Mutating a nanobody against a HEAT repeat domain-containing protein

The starting design is a nanobody of 122 residues, modelled against a HEAT repeat domain-containing protein, or possibly one domain of it. All structures and binding effects here are computed, and none is an experimental finding.

Target sequence: MLSYFTDELPPAIQSVIQSPAGTTFEQIANQAVSALTMLDSPDVQSTAGQSVLVFLQGRGDSRQQEFVDRALQVMDKFPNYPRPRAAVALQALKTLAQKAS

Starting nanobody: QVQLQESGGGSVQAGGSLKLSCAASGRTLRRYAIGWFRQAPGQDREFVATIDKSGSTKYADSVKGRFTISRDNAKNTGYLQMNSLKPEDTAVYYCAAGIIDYSGTRFVALYWGQGTQVTVSS

A model of the two together, with the target as the first chain:
């Protein structure tokens, strides 16, 4: 069941999900990758990665939005498995952080 | 950035009702779970209720049957209907927008409102 208390996200991730409107989609993704790779816990990485992807939903162009939505759908296939969820989130954010040609 | 603003707090006699609102700006709430929490002076913040993005609800045992959480994504607003209020419900009530973690057992608050006071007399 749901916890009676909340966890706080790592400070670097909190900063990412409060990015101002002028911050580009790729800048947000790159900052998130940097913050996630510094974390040792798949539990925390999964939650942090999910929060960034949810923050990115509805931003960027339609291709970027579809990619973010699909990444979240893939994560949802692993409801009790933080390691594969963290891996999906990190790989998706790495892809989003790269400049499109 | 999500900004959350609670409203609907106030003073009421025991047995009365209040409806709290949590209006969001800056982003749509529809992709977030919404949670209500409360804090009485000198106490830790306590879970009250959550509603996930699909509309599934959970309640603290102390409020089950008396409180109802709901959401209206078109108005970008969450609600907490509080009936049969007791003096023990006196607290500052906070809304939060967040996610349910991978296990489905934790609400992870990403954005908090500033709080609204609820006071139940007698």
């Amino acid at each position: 069941m749901l916890s009676y208390f909340t966890d706080e996200l790592p400070p670097a991730i909190q900063s990412v999900i409060q990015s101002p409107a002028g911050t580009t989609f790729e800048q947000i993704a790159n900052q998130a990758v940097s913050a996630l790779t510094m974390l040792d816990s798949p539990d925390v990485q999964s939650t942090a990665g999910q929060s960034v992807l949810v923050f990115l939903q509805g931003r960027g162009d339609s291709r970027q939005q579809e990619f973010v939505d699909r990444a979240l759908q893939v994560m949802d296939k692993f409801p009790n498995y933080p390691r594969p969820r963290a891996a999906v989130a990190l790989q998706a954010l790495k892809t989003l952080a790269q400049k499109a040609s | 950035q999500v900004q959350l603003q609670e409203s609907g707090g106030g003073s009421v006699q025991a047995g009365g009702s209040l409806k709290l609102s949590c209006a969001a700006s800056g982003r749509t709430l529809r992709r977030y779970a919404i949670g209500w929490f409360r804090q009485a002076p000198g106490q830790d913040r306590e879970f009250v209720a959550t509603i996930d993005k699909s509309g599934s609800t959970k309640y603290a045992d102390s409020v089950k049957g008396r409180f109802t959480i709901s959401r209206d994504n078109a108005k970008n607003t969450g609600y907490l209907q509080m009936n049969s209020l007791k003096p023990e419900d006196t607290a500052v009530y906070y809304c939060a927008a967040g996610i349910i973690d991978y296990s489905g057992t934790r609400f992870v608050a990403l954005y908090w409102g500033q709080g609204t006071q609820v006071t139940v007399s007698s």

Numbering runs sequentially along each chain, without an antibody scheme. The nanobody's CDR3 loop makes most of the contacts, lying along the target's helix around Thr47 and Ser51 and reaching its N-terminal loop. CDR1 sits by target Val54 to Gln57, while CDR2 and several framework residues also meet the N-terminal loop. Each variant is compared with the working design, the best so far, and all mutations are in the nanobody.

Is Tyr32Thr/Gly104Arg/Val108Ile worth making? Tyr32 rests on target Val54, Gly104 grazes target Leu2, and Val108 sits against target Leu9 and Thr47. Probably not, as binding is predicted to fall sharply. The model cannot place this variant reliably, so its contacts are unknown and no single mutation can be blamed.

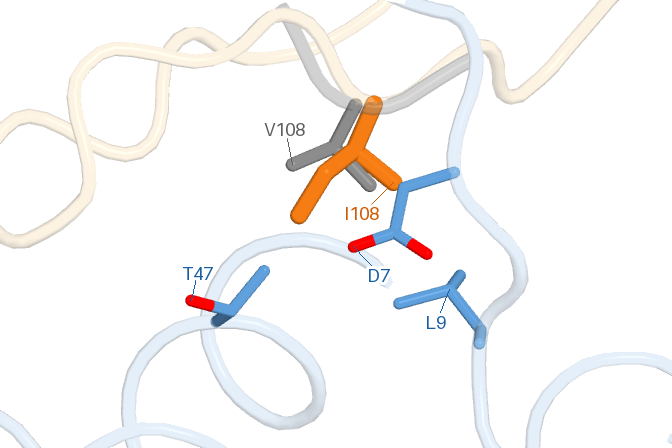
Val108Ile beside target Asp7, Leu9 and Thr47, with the old side chain gray, the new one orange and target residues blue. Only one of the repeated predictions is pictured each time, with dashes for its possible hydrogen bonds; the discussion ignores those that don't recur across predictions.

Does Tyr102Arg leave affinity intact? Tyr102, in CDR3, nestles among target Asp43, Asn80, Pro82 and Arg85. No, predicted affinity drops steeply. No dependable pose emerges, but the site plausibly needs a ring, and arginine would also bring positive charge near target Arg85.

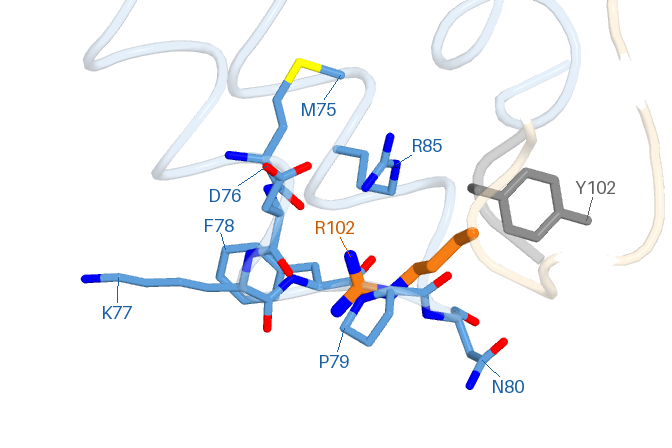
Tyr102Arg laid onto the earlier design's pose, near target Pro79, Asn80 and Arg85.

How does Arg27Trp/Ile99Ser/Tyr111Leu bind compared with the working design? Arg27 hydrogen-bonds to the target backbone at Val54, Phe55 and Gln57, Ile99 leans on target Gln50 and Ser51, and Tyr111 hydrogen-bonds to the backbone of target Ile17. It is predicted to bind more weakly. Its placement is uncertain, though losing two side chains that grip the target backbone is a likely cost.

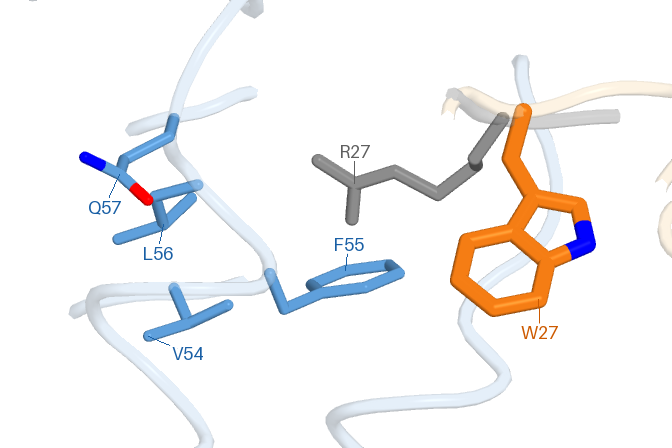
Arg27Trp laid onto the earlier design's pose, beside target Val54 to Gln57.

Would Tyr32Met/Lys58Val/Leu110Thr pay off? Tyr32 covers target Val54, Lys58 in CDR2 touches target Leu2, and Leu110 fills the space between target Leu9, Ile17 and Ser51. Probably not; a large loss of binding is expected. Without a trustworthy pose the cause is open, although threonine may be too short for that space.

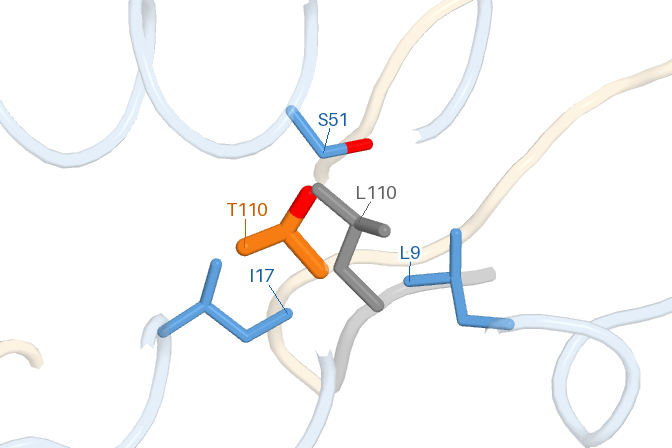
Leu110Thr with target Leu9, Ile17 and Ser51.

Is affinity preserved with Tyr111Arg, which replaces the CDR3 residue bonded to the backbone of target Ile17? No, computed affinity drops. The model settles on no clear arrangement. Arginine can donate hydrogen bonds too, so the rigid ring may matter for holding the donor in place.

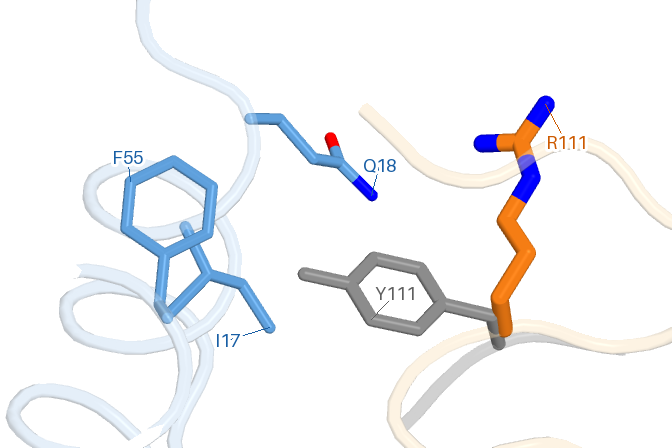
Tyr111Arg near target Ile17, Gln18 and Phe55.

How does Leu110His compare, given that the leucine contacts target Leu9, Ile17 and Ser51? It is predicted to bind much more tightly and becomes the working design. Histidine keeps all three contacts and adds a hydrogen bond to target Ser51, while nanobody Ala109 leaves target Thr6. The ring probably suits this partly polar site because it both fills the space and pairs with the serine hydroxyl.

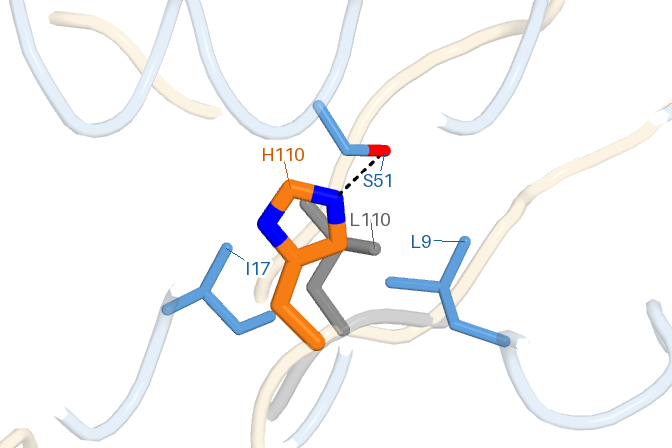
Leu110His among target Leu9, Ile17 and Ser51.

Is Tyr102Trp worthwhile? The tyrosine now hydrogen-bonds to target Asp43, besides touching Asn80, Pro82 and Arg85. Probably yes. A gain in binding is predicted, and the mutation is kept. Tryptophan retains those neighbours, reaches target Ser46, bonds to the backbone of Asp43 and forms a backbone-to-backbone bond with Asn80. The larger ring seems to fill the pocket better, although nanobody Arg27 stops resting on target Phe55.

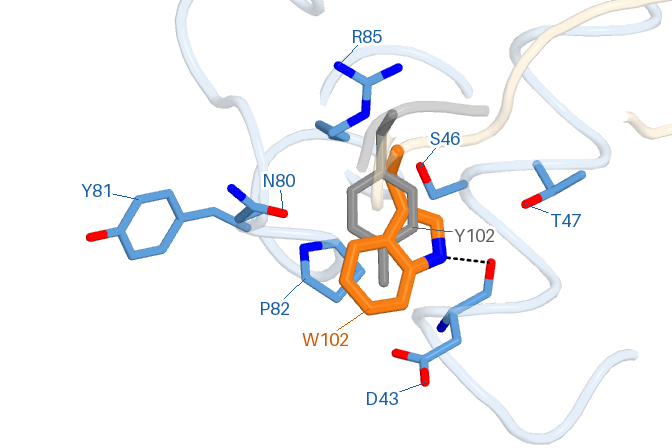
Tyr102Trp with target Asp43, Ser46, Asn80, Pro82 and Arg85.

Does affinity hold with Arg30Ser/Arg31Tyr/Thr105Met? In CDR1, Arg30 has no lasting target contact and Arg31 lies against target Gln57, while Thr105 in CDR3 now only skims target Leu2 to Phe5. Predicted affinity actually rises, and all three are carried forward. Ser30 stays clear, Tyr31 takes over at Gln57, Met105 brushes the target lightly, and nanobody Arg27 regains target Phe55. Such small differences do not explain the gain or show which mutation earns it.

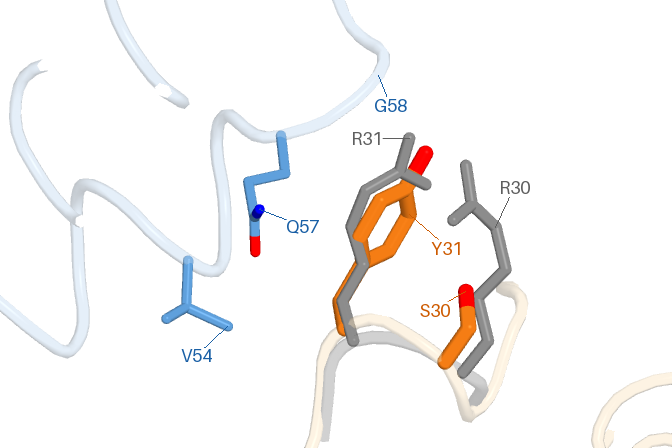
Arg31Tyr and Arg30Ser near target Val54, Gln57 and Gly58.

How does Tyr32Leu/Lys53Asp/Met105Leu measure up? Tyr32 sits on target Val54, Lys53 in CDR2 grazes target Gln57, and Met105 brushes target Ser3 and Phe5. Its modelled binding is weaker. Leu32 still meets Val54, Asp53 has no steady contact, and Leu105 remains peripheral. Nanobody Phe107 gains a backbone bond with target Asp7, but nanobody Asp101 also nears that aspartate, and their repulsion may contribute to the loss.

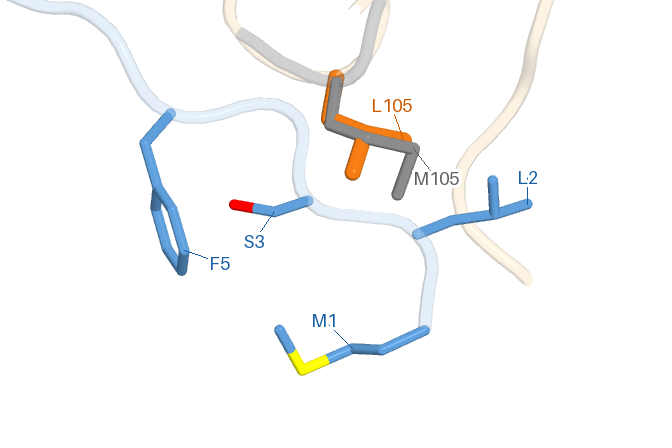
Met105Leu beside target Met1, Leu2, Ser3 and Phe5.

Is there any benefit in Arg27Leu/Ile99Val/Val108Leu? Arg27 holds the target backbone at Val54, Phe55 and Gln57, Ile99 spans target Gln50, Ser51 and Val54, and Val108 meets target Leu9 and Thr47. Probably not; binding is predicted to fall. Leu108 adds target Thr6 and Glu8, but Val99 loses Ser51 and Leu27 loses touch altogether. The missing arginine hydrogen bonds likely outweigh the extra packing.

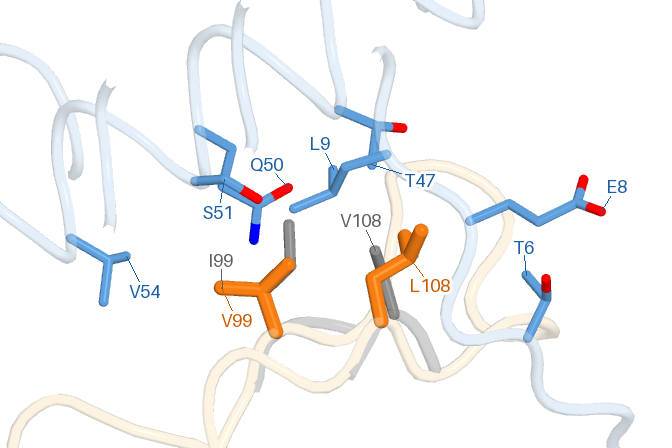
Val108Leu and Ile99Val with target Thr6, Glu8, Leu9, Thr47, Gln50, Ser51 and Val54.

Does Ile100Asn maintain affinity? The backbone of this CDR3 isoleucine hydrogen-bonds to target Gln50. No, computed affinity declines. Asparagine touches target Tyr4, and the bond to Gln50 is gone. Because that bond came from the main chain, the isoleucine side chain probably helps by shaping the loop.

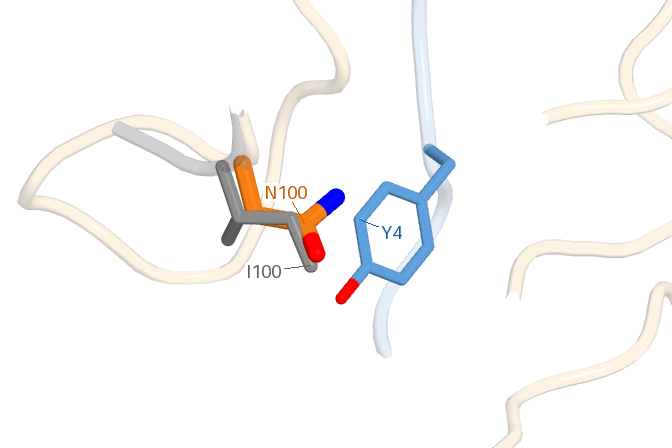
Ile100Asn next to target Tyr4.

How does Ile100Val/Val108Pro/Tyr111Glu fare against the working design? Ile100 bonds to target Gln50, Val108 lies on target Leu9 and Thr47, and Tyr111 bonds to the backbone of target Ile17. It is predicted to bind far more weakly. No reliable complex is obtained. Proline may distort CDR3, and glutamate is a poor hydrogen-bond donor, but their effects cannot be separated.

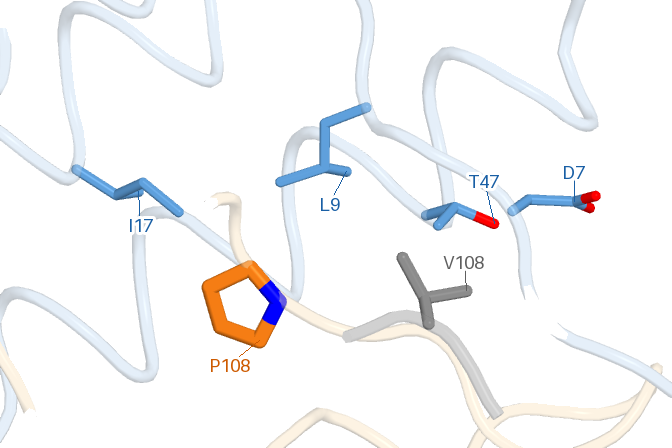
Val108Pro laid onto the earlier design's pose, near target Asp7, Leu9, Ile17 and Thr47.

Is Tyr31Lys worth making, where the tyrosine rests on target Gln57? Probably not, since weaker binding is expected. Lysine still touches Gln57, but nanobody Arg27 loses its bond to the backbone of target Val54. A ring here may steady CDR1 better than a flexible, charged chain does.

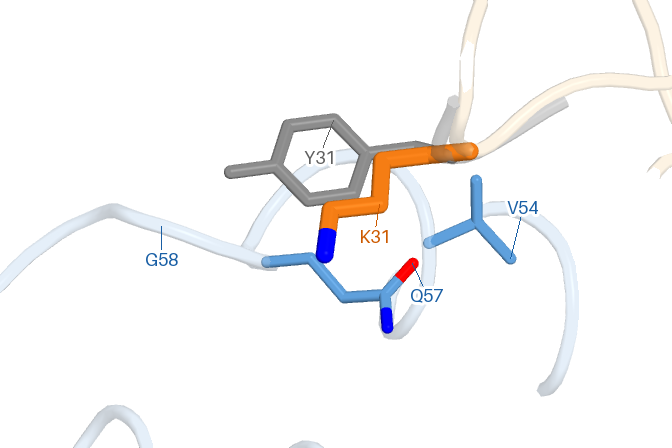
Tyr31Lys near target Val54, Gln57 and Gly58.

Does Arg106Gln leave affinity intact? In the working design, this CDR3 arginine forms a salt bridge with target Asp7. Yes, predicted affinity is about the same, and the working design keeps its arginine. Glutamine hydrogen-bonds to target Thr6 instead, which suggests that a neutral polar contact can stand in for the charge pair.

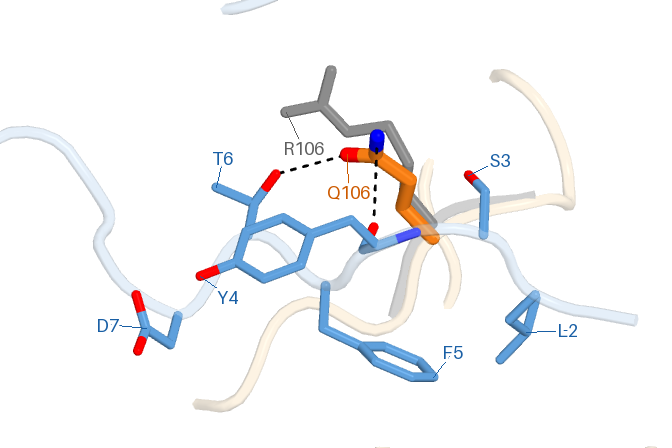
Arg106Gln along target Leu2 to Asp7.

How does binding compare for Tyr31Asn/Ile99Met/Tyr111Leu? Tyr31 contacts target Gln57, Ile99 covers target Gln50, Ser51 and Val54, and Tyr111 bonds to the backbone of target Ile17. The modelled binding is much weaker. Asn31 keeps Gln57, but Met99 misses Val54, Leu111 makes no stable contact, and nanobody Arg27 loses its bonds to the target backbone. Two anchors fail together, which probably accounts for much of the drop.

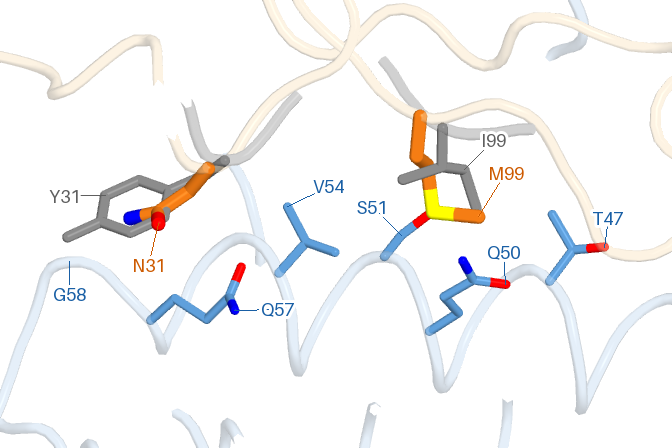
Ile99Met and Tyr31Asn with target Gln50, Ser51, Val54 and Gln57.

Would Tyr32Trp/Tyr59Phe/Arg106Pro be a useful change? Tyr32 lies on target Val54, Tyr59 in CDR2 has no steady target contact, and Arg106 pairs with target Asp7. Probably not; binding is predicted to fall a long way. Trp32 keeps Val54, Phe59 stays away, and Pro106 only grazes target Phe5. Nanobody Arg27 and Ile100 lose their bonds to target Val54 and Gln50, respectively. Since glutamine can replace the salt bridge, disturbed loop shapes seem the likelier cause.

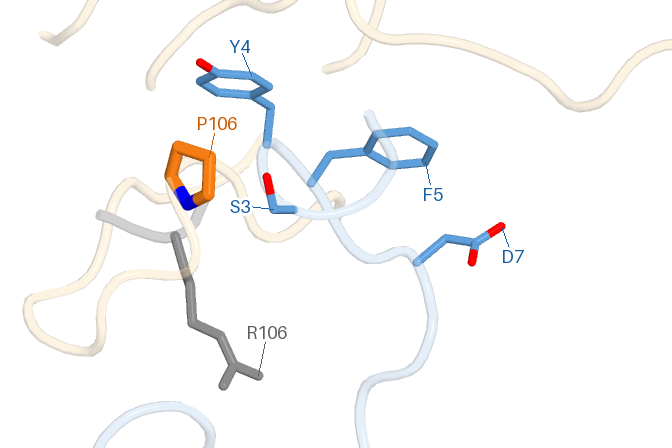
Arg106Pro beside target Ser3, Tyr4, Phe5 and Asp7.

Is affinity retained with Asp101His/Arg106Trp/Tyr111Leu? Asp101 skims target Thr47 and Gln50, Arg106 pairs with target Asp7, and Tyr111 bonds to the backbone of target Ile17. No, predicted affinity drops. His101 gains hydrogen bonds to target Asp43 and Thr47, but Trp106 makes only glancing contact and Leu111 none that lasts. Nanobody Arg27 trades its usual backbone partners for target Ile17. That shift accompanies Tyr111Leu in both well-placed variants, hinting that the tyrosine helps position the arginine.

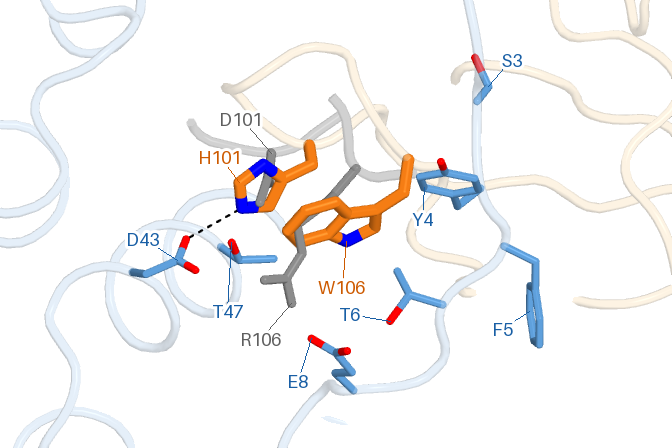
Arg106Trp and Asp101His with target Ser3, Tyr4, Asp43 and Thr47.

The best design overall carries Arg30Ser/Arg31Tyr/Tyr102Trp/Thr105Met/Leu110His. It is predicted to bind far better than the start, with a confidently modelled interface.

Final nanobody: QVQLQESGGGSVQAGGSLKLSCAASGRTLSYYAIGWFRQAPGQDREFVATIDKSGSTKYADSVKGRFTISRDNAKNTGYLQMNSLKPEDTAVYYCAAGIIDWSGMRFVAHYWGQGTQVTVSS

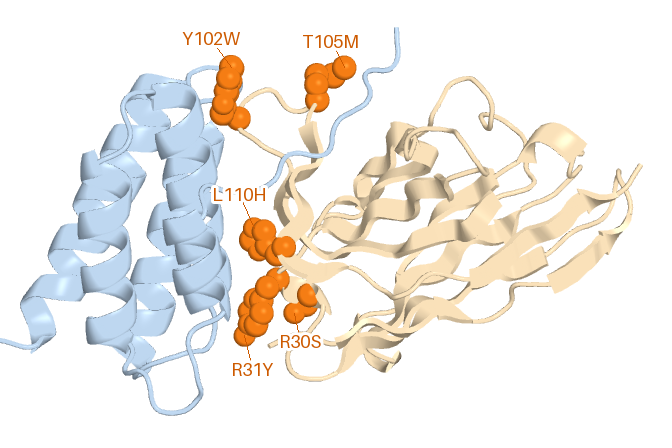
The whole final complex, with the target pale blue, the nanobody pale orange and side chains that differ from the start as orange spheres.

What does this target want from a binder? The predictions favor rings that both pack and hydrogen-bond: histidine at nanobody position 110, against target Ile17 and Ser51, and tryptophan at 102, between target Asp43 and Pro82. They also favor donors for the target's backbone, supplied by Tyr111 and Arg27, though Arg27 was only changed alongside other residues. Ile100 appears to shape CDR3, tyrosine beats lysine at 31, and position 106 accepts arginine or glutamine. Nanobody Tyr32, Ile99 and Val108 provide packing, with their individual importance unresolved.

The predictions argue against arginine at 102 or 111, asparagine at 100 and, more tentatively, proline at 106 or 108. Extra contacts are not expected to help when they come at the price of the existing hydrogen bonds to the target backbone.